# Charge and Aromatic Contact on an RNA Helicase Domain

The target is a C-terminal domain of the RNA helicase HrpA from Gammaproteobacteria, possibly one domain of a longer chain. HrpA belongs to a family of enzymes that use ATP to remodel RNA.

Target sequence: MVDIAKQVEQILTAVFNINKRLKGRVDMTMALGLSDIKAQMGGLVYRGFVTGNGFKRLGDTLRYLQAIEKRLEKLAVDPHRDRAQMLKVENVQQAWQQWINKLPPARREDEDVKEVRWMIEELRVSYFAQQLGTPYPISSVNRQFFQSFFNVRKP

The site is mostly helical. Trp96, Trp99, Tyr127 and Phe146 give it aromatic surface, and the neighbouring loops add Phe149 and Phe150. Charge is mixed: Lys88, Lys102 and Arg107 are basic, while Asp112, Glu115 and Glu122 are acidic.

The binder is a 68-residue chain of three helices, with helix 1 supplying most of the contacts.

Starting binder sequence: SELRDLIKFLILLMGHFLNAGNFPKAKRLFKIIKKLKRASGGDDFDDEFEEFDSEEDPLEEFFDELED

This is the structural model for those sequences.
């Protein structure tokens, strides 16, 4: 059972905590990660986000905010790793923006197009906060195959 | 074409999910990509898509093992 009021309360609490951290002191090594998080927050929580994102996305929105909170913890410990992962996501974000920019304006509002935006948020969870919501079975064989695939094929 | 550009983006996205260890999301994208390539009739493919057409595709074998 999903309690929408509880979800909204949790979302707003997470936003408050994240915003407090974003207004704090800026270390040069953390600055790019914090700026990226600020940009991400603007796309998740904005005026009208409950209906804009949709009621079915409230659980996902909370999960993505919780991933940001986890990212902030890791960013403080290893800002260079965060930057490396951020640049990988930024590459995907830029490719997505180039694709969306080629679409007719009316097409950009179609649900299949909008779904791709949420796939990018799932990628962020996978890079920054895998332990929160992606407990996937990974064997040494699967990991080795993945590494072989990247050696043969690169995007 | 819009379809070709979408497929190229989805391949990039799938590669990132593989790199991040999110194999279920990568597998879902793999199935979508194959479905889209079949819907296009195969006319607009280049070397970048060749791995999805082979019966000996390592990605297909890899994803089959994940279901087990």
């Amino acid at each position: 059972m999903v309690d929408i009021a509880k979800q909204v309360e949790q979302i707003l609490t997470a936003v408050f905590n994240i915003n407090k951290r974003l207004k704090g002191r800026v270390d040069m090594t953390m600055a790019l990660g914090l700026s990226d998080i600020k940009a991400q927050m603007g796309g998740l929580v904005y005026r009208g986000f409950v209906t804009g994102n949709g009621f079915k996305r409230l659980g996902d929105t909370l999960r993505y905010l919780q991933a940001i909170e986890k990212r902030l913890e890791k960013l403080a410990v290893d800002p260079h790793r965060d930057r490396a992962q951020m640049l990988k996501v930024e590459n995907v974000q830029q490719a997505w923006q180039q694709w969306i920019n080629k679409l007719p304006p009316a097409r950009r509002e179609d649900e299949d197009v909008k779904e791709v935006r949420w796939m990018i948020e799932e990628l962020r969870v996978s890079y920054f906060a895998q332990q929160l919501g992606t407990p996937y079975p990974i064997s040494s064989v699967n990991r080795q195959f993945f590494q072989s695939f990247f050696n043969v094929r690169k995007p | 074409s819009e379809l070709r550009d979408l497929i190229k983006f989805l391949i990039l996205l799938m590669g990132h999910f593989l790199n991040a260890g999110n194999f279920p999301k990568a597998k879902r994208l793999f199935k979508i990509i194959k479905k889209l390539k079949r819907a296009s009739g195969g006319d607009d493919f280049d070397d970048e898509f060749e791995e999805f057409d082979s019966e000996e595709d390592p990605l297909e074998e890899f994803f089959d093992e994940l279901e087990d």

Both the structures and the changes in binding described here are a model's predictions; nothing was measured. Each round made two replacements in the template, the best design up to that point.

## The end of helix 1 and the loop after it

The first round put leucine in place of the binder's Phe17 and valine in place of its Leu18, both on helix 1. Phe17 had packed on the target's Glu122 and Leu123, and Leu18 on Phe146 and Phe150. The variant scored far below the template in silico, and the template stayed. The model could not place the variant reliably, so no new contacts can be read. One inference is that two smaller side chains covered the surface less well.

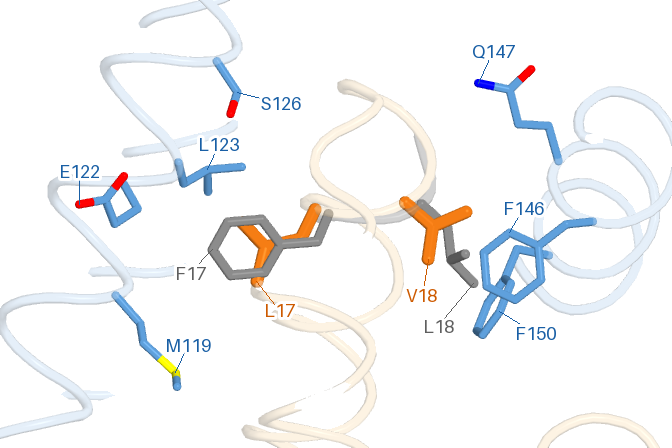
Leucine in place of the binder's Phe17 and valine in place of Leu18 (old side chains gray, new ones orange, target residues blue), near Met119, Glu122, Leu123, Phe146 and Phe150. Dashes in these pictures mark polar contacts in a single prediction; the text counts only contacts that most of the models share.

The next round set aspartate in place of Phe17 and valine in place of Glu48, a loop residue with no steady contact on the target. In silico, this pair too underperformed the template by a wide margin, and it was not kept. Its predicted position was again uncertain. Aspartate is small and negative, and probably suited a spot beside the target's acidic Glu122 poorly.

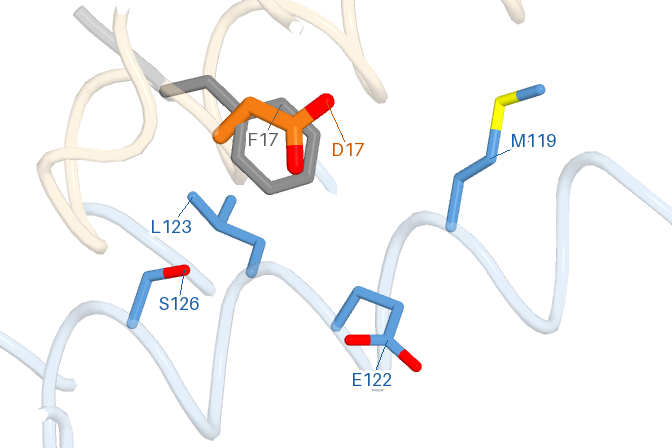
Aspartate in place of the binder's Phe17, laid onto the earlier pose, near the target's Met119, Glu122, Leu123 and Ser126.

Another round placed isoleucine at Leu12 and glutamine at Asn22. Leu12 lay lightly against the target's Asn91, Val92, Ala95 and Pro155, while Asn22, in the loop after helix 1, hydrogen-bonded to Ser126. The variant scored far below the template, which was retained. With no dependable pose, the cause stays open; glutamine's longer chain may have disturbed the bond to Ser126.

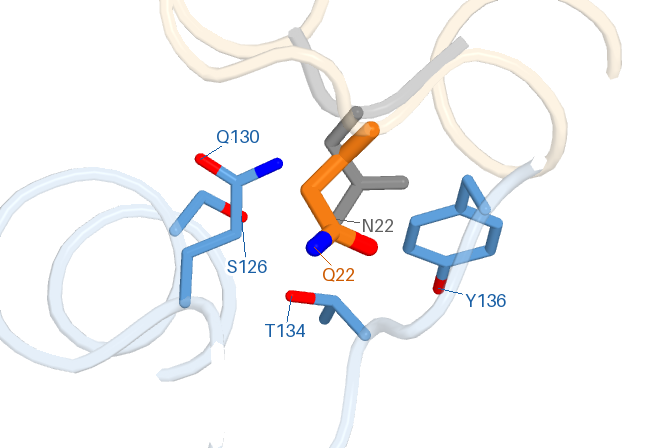
Glutamine in place of the binder's Asn22, laid onto the earlier pose, near the target's Ser126, Gln130, Thr134 and Tyr136.

Glutamate then replaced Ala20, and tryptophan replaced Phe62 on helix 3. Ala20 had packed on the target's Ser126 and Tyr127, and Phe62 on Asn142. The predicted result was a large drop, so the template was unchanged. The model gave no trustworthy placement. Glutamate is bulkier than alanine and charged, which may have been hard to fit against Ser126 and Tyr127.

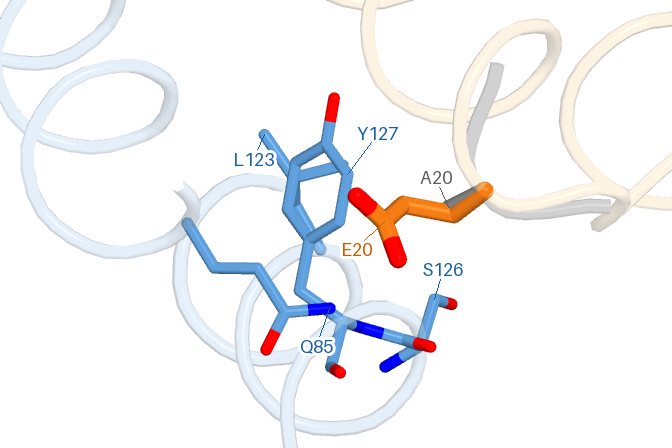
Glutamate in place of the binder's Ala20, laid onto the earlier pose, near the target's Gln85, Leu123, Ser126 and Tyr127.

## The Trp99 edge, the loop and the start of helix 1

This round introduced glutamate in place of Leu6 on helix 1 and glutamine in place of Ser54 on helix 3. Leu6 had packed on the target's Trp99; Ser54 had no steady contact. The variant outperformed the template in silico by a wide margin, and both replacements were carried forward. Glu6 still packed on Trp99 and added a salt bridge with Arg107, despite lying close to the like-charged Asp112. Gln54 still made no steady contact. The pose shifted, bringing Phe9 onto Trp99. The new salt bridge is a likely contributor, though the two replacements were not separated.

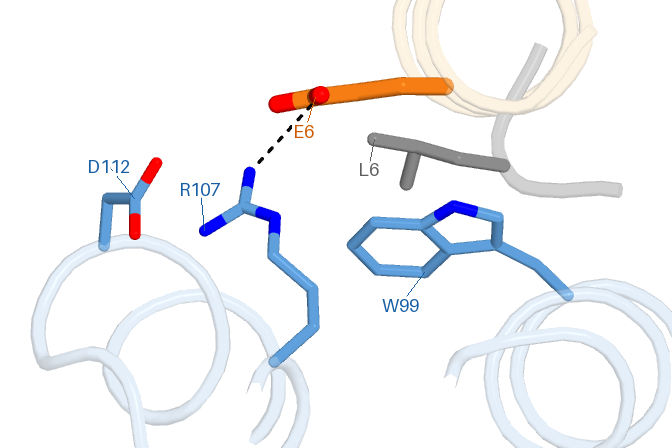
Glutamate in place of the binder's Leu6, near the target's Trp99, Arg107 and Asp112.

Tryptophan next took the place of Gly21 in the loop, with histidine in place of Glu65 on helix 3. Gly21 only grazed the target's Leu132, and Glu65 had no steady contact. The pair scored far below the template and was dropped. Trp21 packed on Leu132, Pro135 and Arg143, yet the pose shifted, and Ile11, Asn19 and Glu55 lost packing on Phe149, Phe150 and Phe145 respectively. The added bulk may have cost more contact elsewhere than it gained locally.

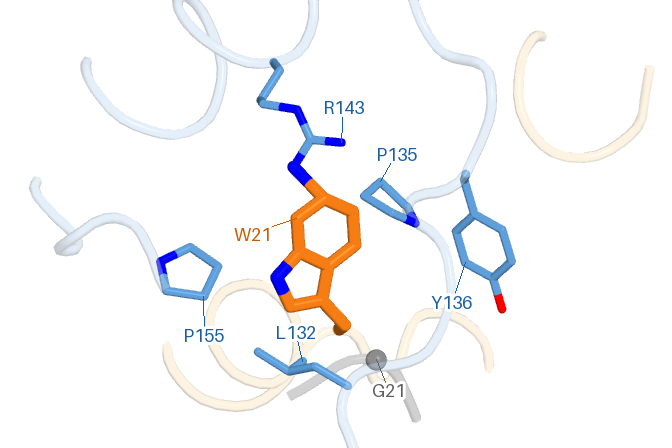
Tryptophan in place of the binder's Gly21, near the target's Leu132, Pro135, Tyr136, Arg143 and Pro155.

In the following round, methionine stood in place of Glu2, at the start of helix 1, and isoleucine in place of Leu59 on helix 3. Glu2 had packed on the target's Pro104, and Leu59 on Phe145. In silico the variant underperformed the template, which stayed as it was. Met2 reached both Leu103 and Pro104, and Ile59 touched Phe149 as well as Phe145, while Glu55 let go of Phe145. Overall, these contacts do not explain the decline.

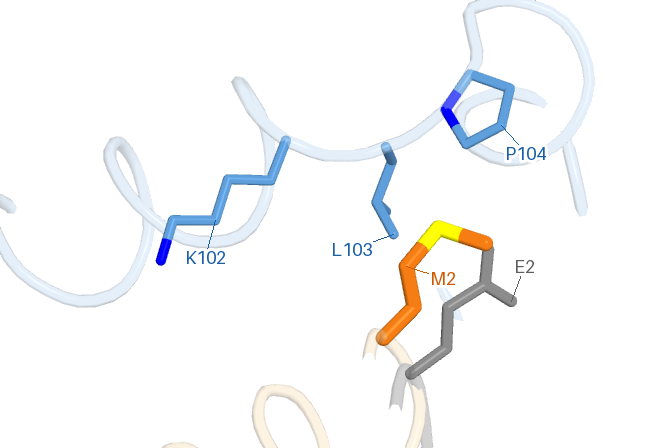
Methionine in place of the binder's Glu2, near the target's Lys102, Leu103 and Pro104.

## Phe17 again, and the charged residues of helix 2

Leucine was tried once more at Phe17, this time with aspartate in place of Glu55 on helix 3. Phe17 packed on the target's Glu122 and Leu123, and Glu55 on Phe145. The variant fell far below the template in the predicted ranking, and neither replacement was kept. Leu17 held only Leu123, Asp55 moved to Phe149, and the shifted pose gave up Leu13's packing on Met119 and Asn19's hydrogen bond to Tyr127. Leucine's smaller, non-aromatic side chain plausibly covered less here.

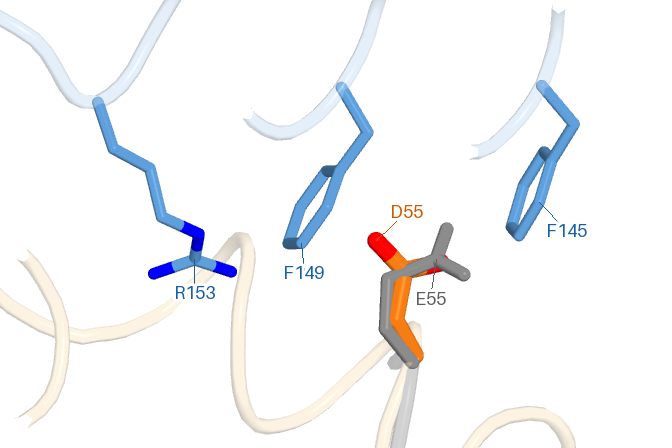
Aspartate in place of the binder's Glu55, with the old binder laid onto the new pose, near the target's Phe145, Phe149 and Arg153.

A further round put phenylalanine in place of Asp5 and aspartate in place of Arg28. Asp5 lay lightly against the target's Trp99 and Lys102; Arg28, on helix 2, formed a salt bridge with Glu115. The template scored far above this variant and was retained. Phe5 packed on Lys102, but Asp28 had no steady contact, and the pose shifted. Reversing the charge at position 28 removed an attraction to Glu115, a probable part of the loss.

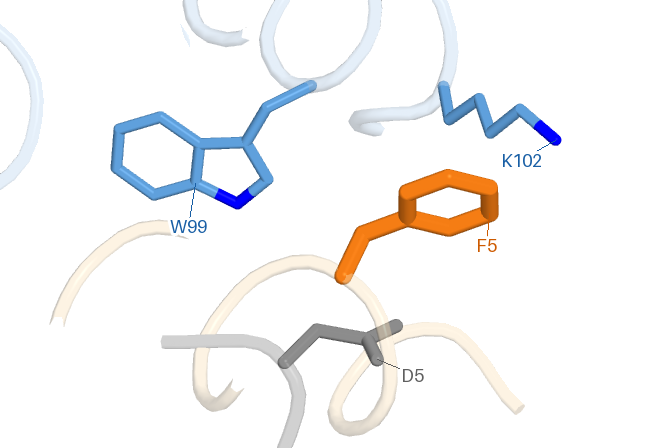
Phenylalanine in place of the binder's Asp5, near the target's Trp99 and Lys102.

Arginine then replaced Ile32 on helix 2, and lysine replaced Glu55. Ile32 had no steady contact with the target, whereas Glu55 packed on Phe145. This variant scored above the template in silico and became the new one. Arg32 packed on Asp112, formed a salt bridge with it and hydrogen-bonded to its backbone. Lys55 packed on Phe145 and Phe149. The pairing of opposite charges at Asp112 probably helped, but lysine's share is unknown.

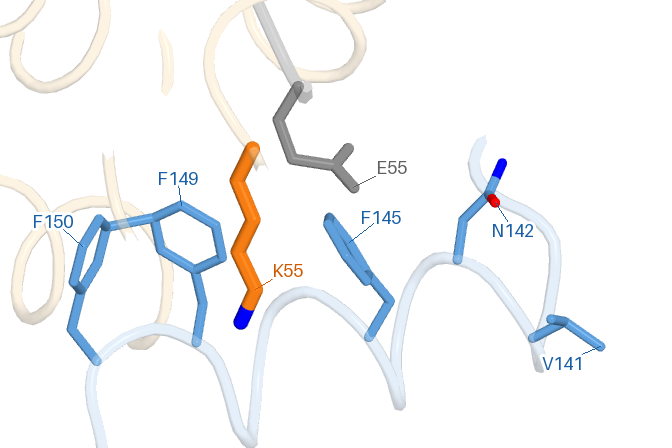
Lysine in place of the binder's Glu55, near the target's Val141, Asn142, Phe145, Phe149 and Phe150.

## Along the face of helix 1

Phenylalanine came in for His16, and leucine for Lys25 on helix 2. His16 had packed on the target's Lys88, Val92 and Leu123 and hydrogen-bonded to Asn91 and Tyr127; Lys25 had packed on Glu122. The variant outperformed the template in silico, and both replacements were kept. Phe16 gave up its side-chain hydrogen bonds but packed more widely, adding Asn91, Tyr127 and Val152, while its backbone bond to Tyr127 remained. Leu25 still packed on Glu122. The broader aromatic contact is one plausible reason.

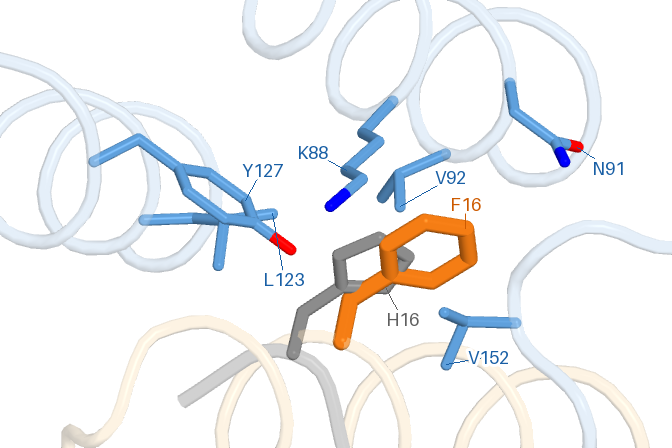
Phenylalanine in place of the binder's His16, near the target's Lys88, Asn91, Val92, Leu123, Tyr127 and Val152.

Arginine was placed at Glu6, and leucine at Phe52 on helix 3. Glu6 packed on the target's Trp99 and paired with Arg107, close to Asp112; Phe52 packed on Phe150. The predicted outcome was a large decline, leaving the template in place. Arg6 paired with Asp112 but now sat near the like-charged Arg107, which Glu2 engaged instead. Leu52 made no steady contact, and Arg32 lost its hydrogen bond to the backbone of Asp112. Crowding of positive charge around Asp112 may have contributed.

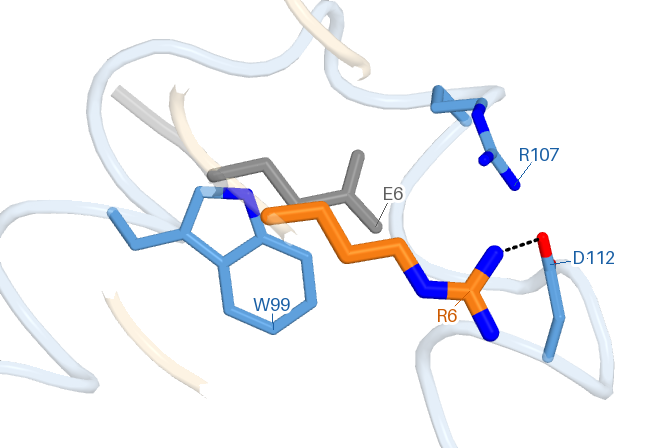
Arginine in place of the binder's Glu6, near the target's Trp99, Arg107 and Asp112.

Leucine was next substituted at both Ile11 and Gly15. Ile11 packed on the target's Phe150; Gly15 lay only lightly against Phe149, Phe150 and Val152. The variant scored below the template and was set aside. Leu11 had no steady contact and Leu15 packed on Phe149, while Met14 came away from Phe150 and Phe16 from Val152. The larger side chain at position 15 may have displaced its neighbours.

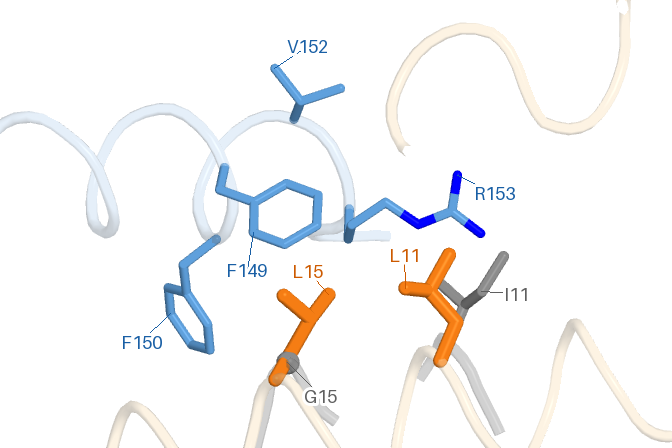
Leucine in place of the binder's Ile11 and of Gly15, near the target's Phe149, Phe150, Val152 and Arg153.

Leucine at Ile11 returned in a round with alanine, rather than leucine, at Gly15. The template's contacts were those just described. This version also underperformed it in silico, so nothing changed. Leu11 packed on Phe149, and Ala15 touched that residue only lightly. The pose shifted, with Met14 and Phe16 again losing Phe150 and Val152. Since leucine at position 11 was common to both rounds, the effect of filling position 15 cannot be isolated.

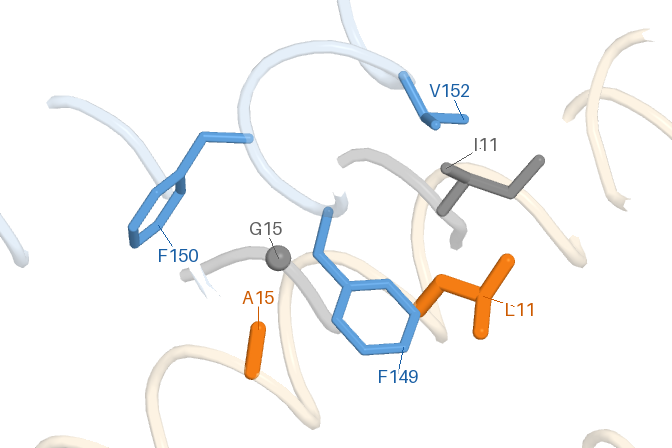
Leucine in place of the binder's Ile11 and alanine in place of Gly15, near the target's Phe149, Phe150 and Val152.

Another round combined isoleucine in place of Met14 with leucine in place of Phe16. Met14 packed on the target's Phe150, and Phe16 on Lys88, Asn91, Val92, Leu123, Tyr127 and Val152. The pair scored below the template, which was left intact. Ile14 packed on Phe149 instead, while Leu16 kept only Lys88, Val92 and Leu123. Leucine's lack of an aromatic ring probably cost contact at position 16.

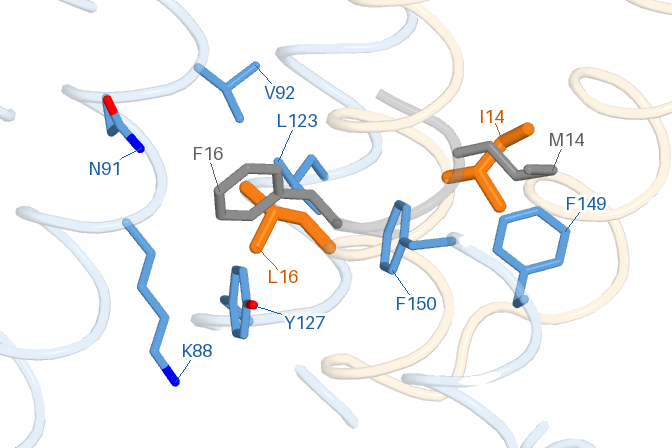
Isoleucine in place of the binder's Met14 and leucine in place of Phe16, near the target's Lys88, Asn91, Val92, Leu123, Tyr127, Phe149 and Phe150.

Histidine was then restored in place of Phe16, alongside valine in place of Leu18. Phe16 had the broad packing just listed, and Leu18 packed on the target's Phe150. In silico, the combination fell below the template and was not adopted. His16 regained hydrogen bonds to Asn91 and Tyr127 but no longer packed on them or on Val152; Val18 touched both Phe146 and Phe150. The narrower packing at position 16 is a possible reason.

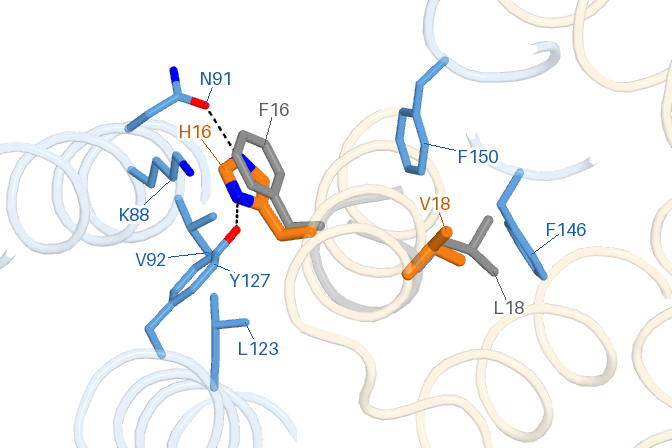
Histidine in place of the binder's Phe16 and valine in place of Leu18, near the target's Lys88, Asn91, Val92, Leu123, Tyr127, Phe146 and Phe150.

## Phe23, Phe9 and Arg32

Glycine replaced Leu12, and leucine replaced Phe23 at the start of helix 2. Leu12 only skimmed the target's Ala95, but Phe23 packed on Tyr136, Arg143 and Gln147. The variant scored below the template, which remained. Leu23 made no steady contact, Gly12 lay lightly against Phe150, and the pose shifted, taking Phe9 off Val92 and Leu13 off Met119. Losing the larger aromatic side chain at position 23 may have mattered, but glycine can also loosen a helix.

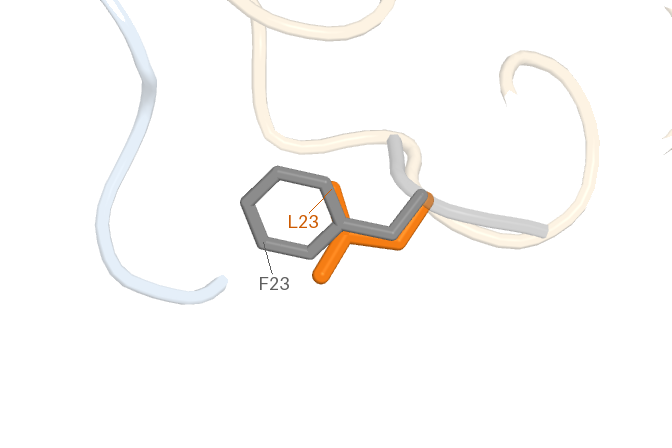
Leucine in place of the binder's Phe23, with the old binder laid onto the new pose and no target residue close enough to be drawn.

One more round set methionine in place of Phe9 and isoleucine in place of Arg32. Phe9 packed on the target's Val92, Ala95, Trp96, Trp99 and Val116, and Arg32 held Asp112 by a salt bridge and a hydrogen bond to its backbone. The variant scored far below the template and was rejected. Its placement was too uncertain to describe contacts. Loss of an aromatic ring and of a positive charge are both plausible causes, and the round cannot separate them.

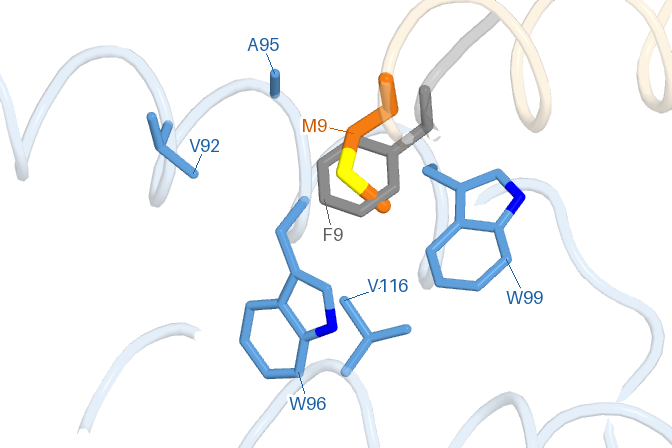
Methionine in place of the binder's Phe9, near the target's Val92, Ala95, Trp96, Trp99 and Val116.

## The finished complex

The best design overall was the template that had gained Phe16 and Leu25. It also carried Glu6, Arg32, Gln54 and Lys55, and it scored far above the starting binder in silico, with a confidently predicted interface.

Best binder sequence: SELRDEIKFLILLMGFFLNAGNFPLAKRLFKRIKKLKRASGGDDFDDEFEEFDQKEDPLEEFFDELED

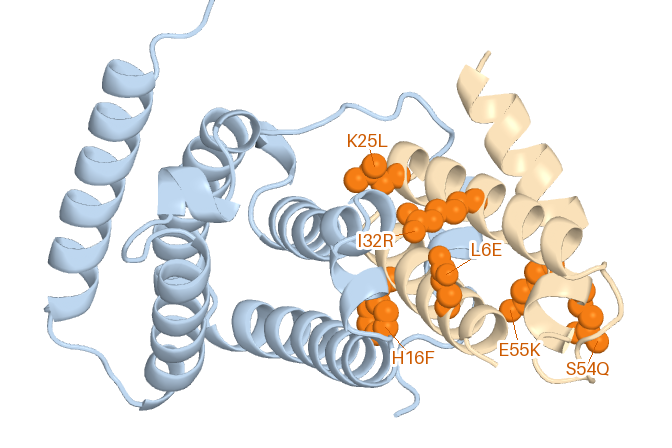
The whole complex, with the target pale blue, the binder pale orange and the side chains that differ from the start shown as orange spheres.

## What this target wants from a binder

The predictions favor aromatic side chains along the helical surface. Phenylalanine at position 9 spans Trp96 and Trp99, and at position 16 it ranked above both histidine and leucine. At position 17 it ranked above leucine and aspartate, and at position 23 above leucine. Every comparison included a second replacement, so these are consistent preferences, not isolated effects.

Charge should complement the target locally. An acid at position 6 suits Arg107, while arginines at positions 28 and 32 suit Glu115 and Asp112. Swapping these charges, or removing the one at position 32, accompanied large predicted losses, again alongside other changes.

Near Ser126, the predictions favor keeping alanine at position 20 and asparagine at position 22. Glycine at positions 15 and 21 also looks worth keeping, though the evidence is confounded. The pattern to avoid is added bulk that shifts the pose: new contacts in one place did not reliably make up for those lost in another.